# Mutating a nanobody against TsaB

The starting design is a nanobody (VHH) whose three CDR loops lie across a largely helical face of TsaB, the dimerization subunit of the tRNA threonylcarbamoyltransferase complex, from the Terrabacteria group.

Target: MKRLLFDVSTNVMFVGYSKGDILIDFSIRIATRDHAKYLVDRIDQVLRRNKIKIDDIQEIIIGYGPGSYTGLRIAVTVGKMLAYTKQITLRTVSSLYFMTSGYEGKVVALIDARRGHVFSAVYKNGKVILPDGYRRLSDLSELPEYKLARTVFIDDRHFEINPKRIIEHSTIVDNIDDLTPNYLRRTEAETLHDQKSNT

Starting binder: DVQLVESGGGLVQPGGSLRLSCAASGDTSSILAMGWYRQAPGKQRELVATILSPSITFYADSVKGRFTISRDNAKNTVYLQMNSLRPEDTAVYYCNAFSMGDNGRERNYWGQGTLVTVSS

Computed backbone of the complex, before any changes:
Amino acid sequence: MKRLLFDVSTNVMFVGYSKGDILIDFSIRIATRDHAKYLVDRIDQVLRRNKIKIDDIQEIIIGYGPGSYTGLRIAVTVGKMLAYTKQITLRTVSSLYFMTSGYEGKVVALIDARRGHVFSAVYKNGKVILPDGYRRLSDLSELPEYKLARTVFIDDRHFEINPKRIIEHSTIVDNIDDLTPNYLRRTEAETLHDQKSNT
Amino acid sequence: DVQLVESGGGLVQPGGSLRLSCAASGDTSSILAMGWYRQAPGKQRELVATILSPSITFYADSVKGRFTISRDNAKNTVYLQMNSLRPEDTAVYYCNAFSMGDNGRERNYWGQGTLVTVSS
């Protein structure tokens, strides 16, 4: 099965192409400012250099959060557009899981959420020990599991990808139109939207 | 903001060809996808073709094999090559740009439309 996998939740934009459980090719972009076109350009590059068309892709798996508000919207929007127009199966997975899926042993996966908070989870060999959450960093360090865990603050130097684990942990999106990012907390944009009523 | 200017419509006989152009200007770096829609008299506007990148294109079933969408990134221009035209292709053709800015805000921009008439 040919799959496209991507995550834009941090300053690392990851785009991968897999056959079955094997990552055939990938592209990485590292930036503090991203436009949606860079994601599309990276997808195009991966497809072209593997001599395949978007029509050959059977599933898309996206890291749908937590993470950067703008990055999550980009990933979800591009994923929905491709899945809807080509009738490709769309799957989601935690961005914390996606970006740390390749680490062995016990891992504390972290994305900076500012003001002493993180988006966090704890995994062991791809299994969830502590679910995704918005937490104070100091609270997380008090957990018994932290003692024997590698701490991974996800950034341009700290991520590892295992497509088999991502595929197995992913969830099918039944209704593409209803898919929204997993923010784990209310954002300023969500607050403004609620004040103007949902339309 | 994005502005779209269409050209290339006209009258053509069945079996003929036309090439529509849509030049985009303004904040073109935010454009995620460009495409063509059409609206025949008394009908709803329908998607004809969309392009996200040179290798990522989508076509309505009614136009597959006859129409080709392409994009010149240097000119920020999208083309619709329409071959083997049929009377049922008669419509006003609208260029569309879907943009997503740095703040994640989505917007659709539309051109003014260009009339294509396929008649013997």

Residues are numbered sequentially along each chain, not by an antibody scheme. Binder L32 in CDR1, L52 in CDR2 and F98 in CDR3 converge on target M81. To one side, binder S53 and S55 hydrogen-bond to target D44. To the other, CDR3 runs along target T70, R73, I74 and T77.

Every structure and binding change here is predicted, not measured. Each trial mutates the best binder so far, called the parent sequence, which carries on unless a replacement is stated.

## The loops across the helical face

Which direction does predicted binding move with L32I/M100I/D102Y? Nowhere; it stays about flat. Binder I32 gives up target V40 but keeps A36, V78 and M81, while binder I100 gives up target R73 but keeps I74 and T77. Binder Y102 retains the bond to target T70, which uses only its backbone. New hydrogen bonds, such as binder S29 to target D34, may offset the lost packing.

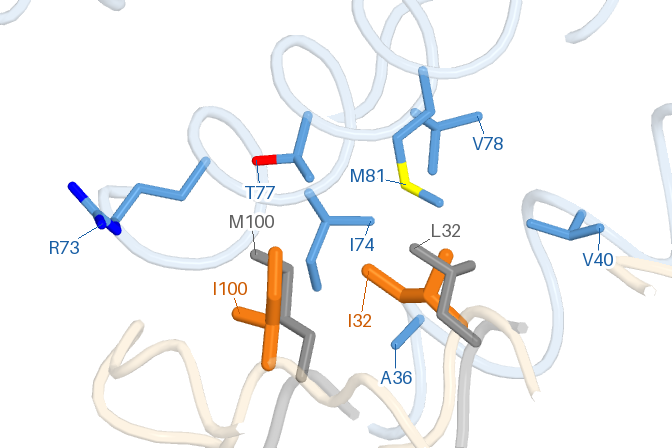
L32I and M100I near target A36, V40, I74, T77 and M81, with old side chains gray, new ones orange and target residues blue. Only one of the repeated predictions is pictured each time, with dashes for its possible hydrogen bonds; only those that persist from model to model count as bonds in the text.

How does P54S/S55I/G104N alter the way the binder recognises the target? Recognition is predicted to worsen. Binder S54 gains a hydrogen bond to target R48, and binder N104 adds packing on target T70. However, binder I55 loses both the side-chain and backbone bonds to target D44. Its branched side chain may fit poorly against that helix.

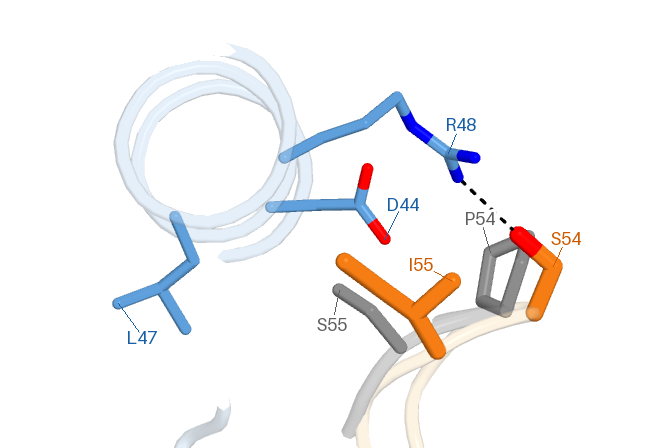
S55I and P54S beside target D44, L47 and R48.

Predict the direction in which S30F/L32I/S55A shifts affinity for the target. Upward; affinity likely rises. Binder F30 packs on target H35, where serine made no steady contact, and binder I32 trades target V40 and V78 for K37. Binder A55 keeps its backbone bond to target D44, packs on L47 and pairs with the backbone of target I54. A small side chain plausibly lets the backbones approach, though no mutation can take sole credit. This becomes the parent sequence.

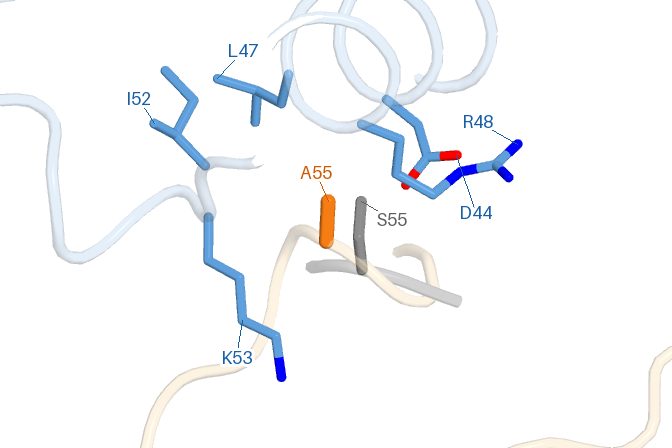
S55A among target D44, L47, R48, I52 and K53.

## Along CDR2

If the binder carried P54H/F58V/E106Y, would its binding get stronger? No, it is predicted to weaken greatly. Binder V58 leaves target I54 and L82 for T85 and K86, and H54 hardly reaches the target. Binder Y106 swaps a hydrogen bond to target T77 for bonds to Y84 and D177. The whole pose shifts, separating binder F30 from target H35 and breaking the bond from binder S53 to target D44, which may outweigh the new contacts.

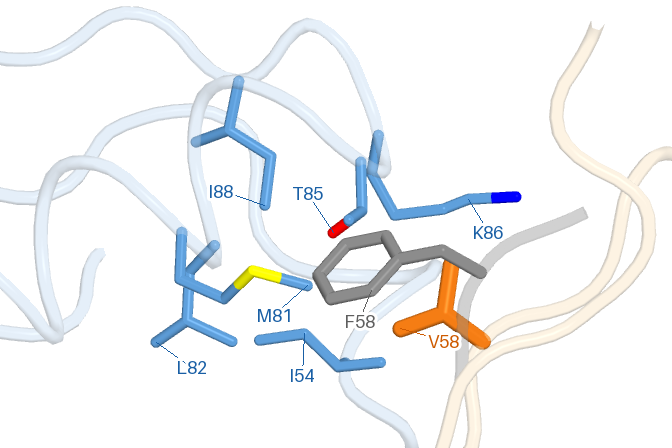
F58V near target I54, L82, T85 and K86.

Which way does modelled binding move with A55Y/T57P/N103L? Sharply downward. Binder Y55 hydrogen-bonds to target R48 but loses alanine's backbone bonds to target D44 and I54, suggesting that the ring holds the loop away. Binder positions 57 and 103 only graze the target before and after, although proline could also strain CDR2.

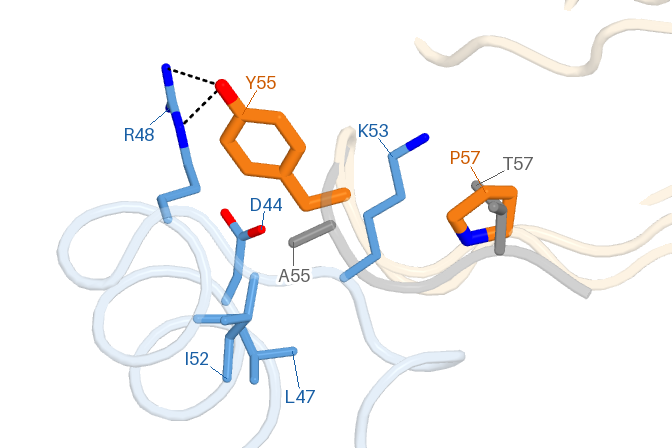
A55Y and T57P near target D44, L47 and R48.

What does F30R/L52I/F58Y do to recognition of the target? Predicted recognition becomes much worse. Binder R30 exchanges packing on target H35 for a salt bridge to D34. Binder I52 touches target V40 and M81, as leucine did. Binder Y58 keeps target T85 but loses I54 and L82, perhaps because its hydroxyl suits those nonpolar side chains poorly.

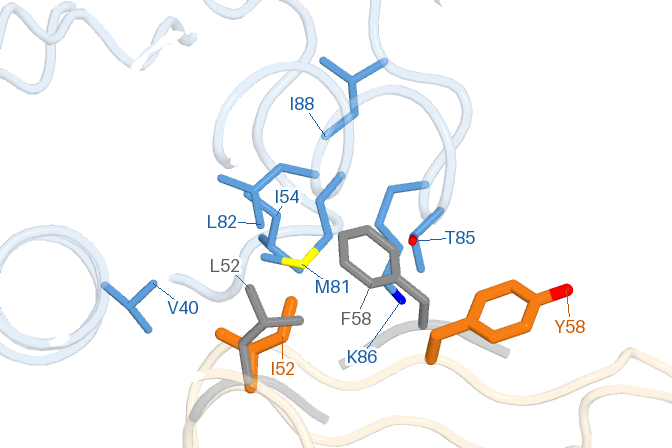
F58Y and L52I near target V40, I54, M81, L82 and T85.

Predict how L52V/S53Y/R105S shifts affinity. Downward; affinity likely drops. Binder V52 still meets target V40 and M81, and position 105 has little contact to lose. Binder Y53 packs on target K37, V40 and D41 but gives up the hydrogen bond to D44. Binder A55 also loses its bond to that aspartate, so the larger residue appears to unseat the loop.

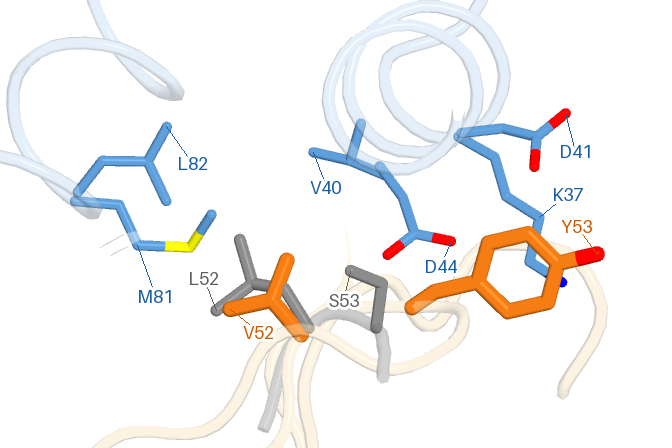
S53Y and L52V near target K37, V40, D41, D44 and M81.

Would a binder carrying F58I/R105E hold the target more strongly? Yes, binding is predicted to strengthen. Binder I58 only brushes target M81, L82 and T85, making less contact than phenylalanine did, and E105 has no steady partner. Elsewhere, binder D61 gains a hydrogen bond to target Q87, and binder I56 trades target L47 for D44. The mutated residues' own contacts do not explain the gain. Both mutations enter the parent sequence.

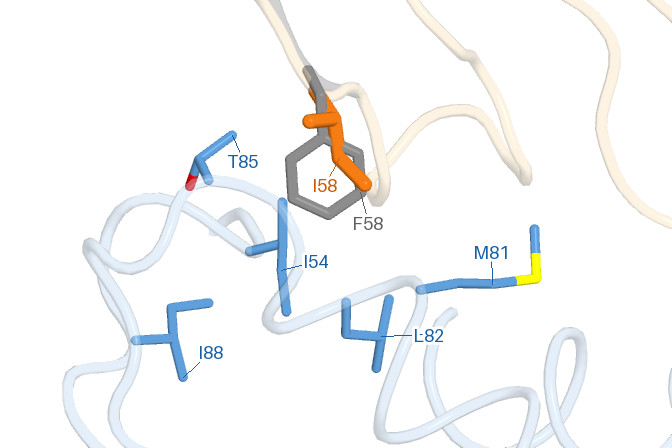
F58I near target I54, M81, L82 and T85.

## Around target M81 and R73

Where does predicted binding go with F98Y/M100I? Steeply downward. Binder Y98 keeps target M81 but loses T77, while binder I100 keeps target A36 and T77 but loses R73 and I74. A salt bridge from binder E106 to target R73 also disappears. M100I appeared earlier in a neutral trial, so suspicion leans toward tyrosine's added hydroxyl, though the parent sequence has since changed.

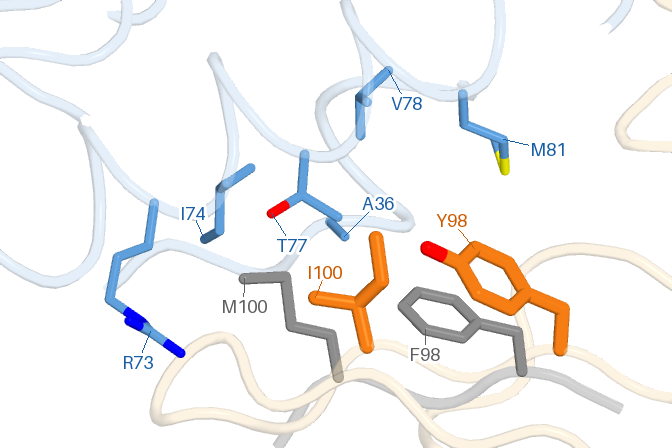
M100I and F98Y near target A36, R73, I74, T77 and M81.

How does L52F/S53F/I58A change recognition? It is predicted to worsen greatly. Binder F52 moves off target V40 to lie on M81, L82 and T85, and binder A58 rests on target T85 and K86. Binder F53 cannot hydrogen-bond to target D44, and binder A55 loses its bond there too. This echoes S53Y and suggests that a ring at 53 is costly.

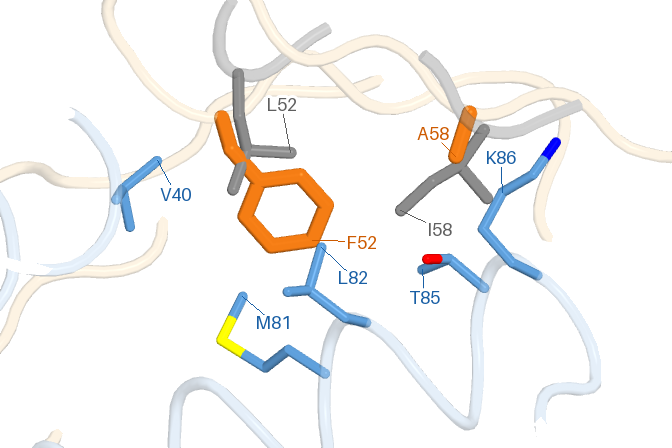
L52F and I58A near target V40, M81, L82, T85 and K86.

In which direction should P54E/E106Y shift affinity? Downward; affinity is expected to drop. Binder E54 forms a salt bridge with target R48, where proline made little contact. Binder Y106, however, forfeits glutamate's salt bridge to target R73 and hydrogen bond to T77. That exchange may be unequal, or proline may matter for the shape of the CDR2 turn.

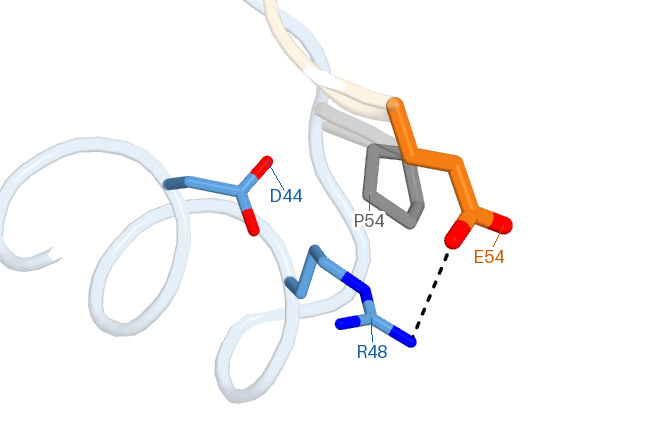
P54E beside target D44 and R48.

With P54L/F98M/G104A, would binding get stronger? No, it is predicted to weaken instead. Binder L54 packs on target R48, and binder M98 keeps target M81 but loses T77. Binder A104 retains its backbone bond to target R73 and adds packing there, while binder E106 loses its salt bridge to that arginine. Again, replacing the proline adds contact without an overall gain.

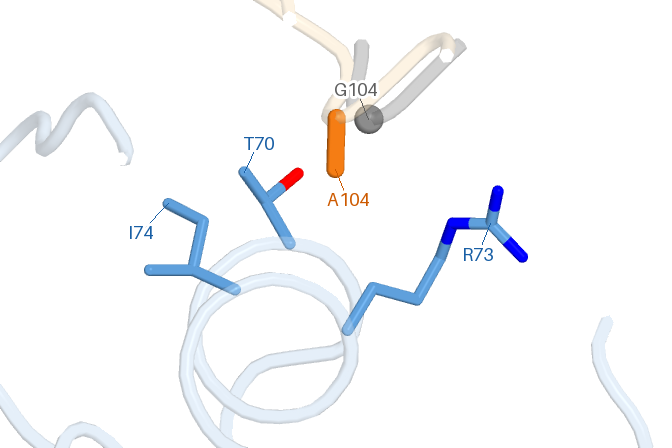
G104A near target T70, R73 and I74.

Which direction does computed binding move with L52I/E106D? Far downward. Binder I52 keeps target V40 and M81 as partners, so its contacts show no obvious cost, though branching nearer the backbone could alter the fit. Binder D106, shorter than glutamate, loses the salt bridge to target R73 and the hydrogen bond to T77.

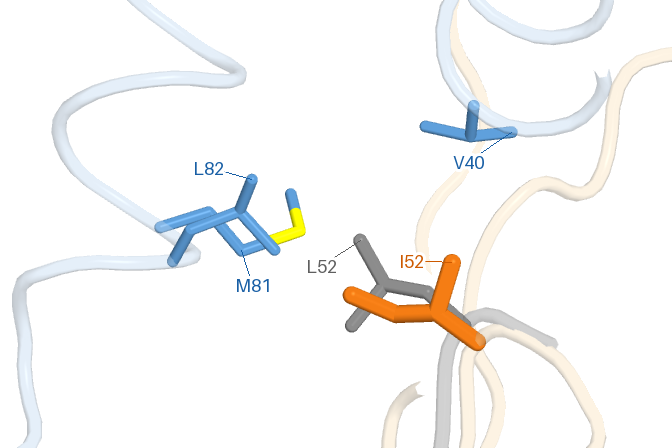
L52I beside target V40, M81 and L82.

How does S29T/D102E/E106D affect recognition? Predicted recognition is essentially unchanged. Binder T29 grazes target K37, as serine did, and binder E102 loses aspartate's hold on target H35. Binder D106 loses target T77 but this time keeps the salt bridge to R73. Aspartate can therefore be tolerated here, which hints that L52I contributed to the previous drop.

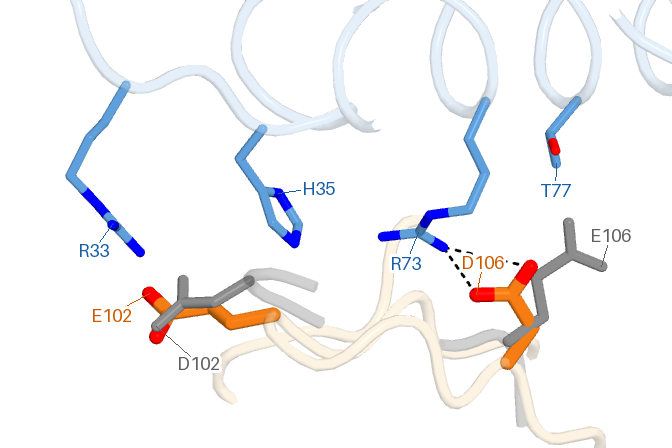
D102E and E106D near target R33, H35, R73 and T77.

## From the center to the rim

Predict the effect of I32E/A55Y/G104W on affinity. It likely falls a long way, and no reliable pose emerges, so the new contacts are unknown. The mutations put a charge where binder I32 packed on target A36 and K37. They also put large rings at binder 55 and 104, whose backbones bonded to target D44 and R73 respectively. Any of these could disrupt the fit.

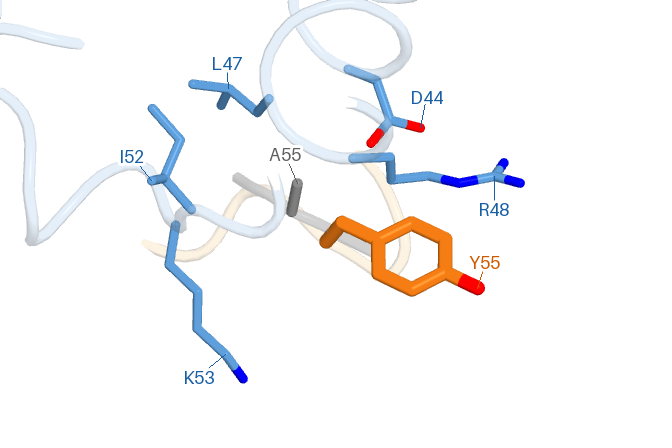
A55Y in the region of target D44, L47 and R48.

If the binder carried S29I/L52M/I58P, would it bind more tightly? No, modelled binding weakens greatly. Binder I29 has no steady contact, M52 still meets target V40 and M81, and P58 packs on target T85. Binder D102 loses its bond to target H35 and, though bonded to the backbone of D34, sits near that residue's like charge. Repulsion or a proline-distorted strand may contribute.

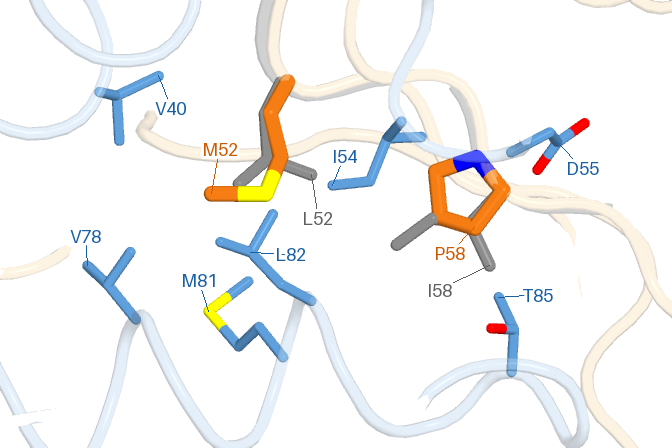
L52M and I58P near target V40, M81, L82 and T85.

Which way does predicted binding move with T57I/F98V/G104N? Upward. Binder I57 remains marginal, and V98 keeps target M81 while releasing T77. Binder N104 exchanges glycine's backbone bond to target R73 for hydrogen bonds to the backbone of target D34 and A36, and packs on H35, T70 and I74. Binder M100 and E106 also let go of target R73.

Asparagine's amide suits exposed backbone groups, but G104N made no such bonds in its earlier, unfavorable trial. The smaller V98 may let CDR3 settle differently, although no trial isolates this. All three mutations are kept.

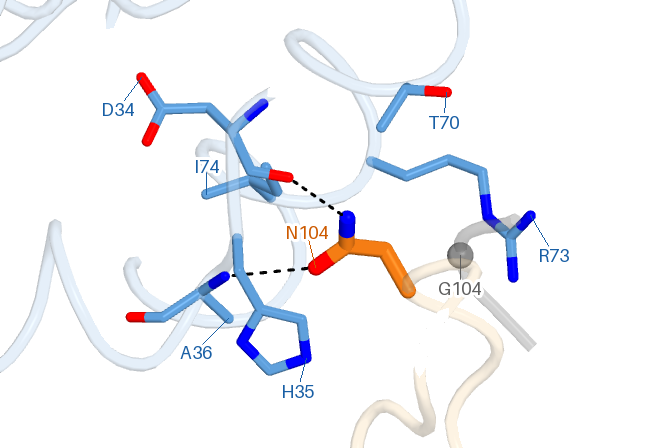
G104N among target D34, H35, A36, T70, R73 and I74.

## What TsaB wants from a binder

The best design carries S30F/L32I/S55A/T57I/F58I/F98V/G104N/R105E. It has a confidently modelled interface and is predicted to bind far better than the starting design.

Final binder: DVQLVESGGGLVQPGGSLRLSCAASGDTSFIIAMGWYRQAPGKQRELVATILSPAIIIYADSVKGRFTISRDNAKNTVYLQMNSLRPEDTAVYYCNAVSMGDNNEERNYWGQGTLVTVSS

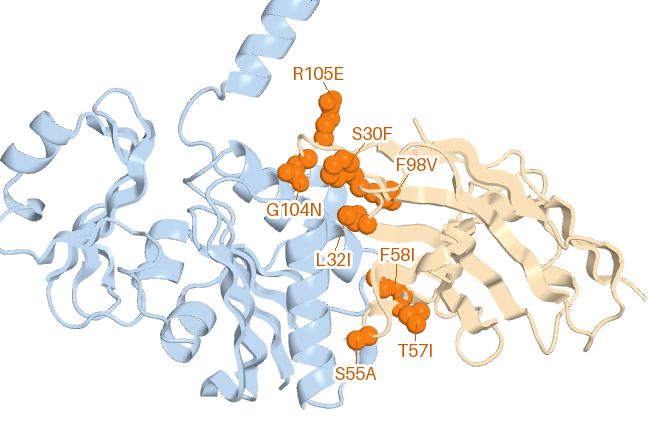
The whole final complex, with the target pale blue, the binder pale orange and side chains that differ from the start as orange spheres.

Because mutations came in groups, these preferences are inferences. At the center, the predictions favor aliphatic side chains around target M81, supplied by binder I32, L52 and V98, with binder I58 on target L82 and T85 and binder M100 on target A36 and T77. Every trial replacing L52 fared worse, even when its partners stayed the same.

Near target D44, they favor a compact CDR2 turn: a small hydrogen-bond donor at binder 53, proline at 54, and alanine at 55 with its backbone bonded to the target. Binder I56 packs alongside on target I43 and I54.

Near target H35, they favor an aromatic residue at binder 30 and, in the final CDR3, an amide at 104 that reaches the target backbone. Framework residues add support, with binder L47 on target Y84 and binder D61 bonded to target Q87.

The predictions argue against bulk at binder 53 or 55, tyrosine at 58, 98 or 106, and proline at 57 or 58. They also caution against trading the shape of CDR2 for side-chain contacts with target R48, since every trial that made such a contact from binder 54 was predicted to bind less well.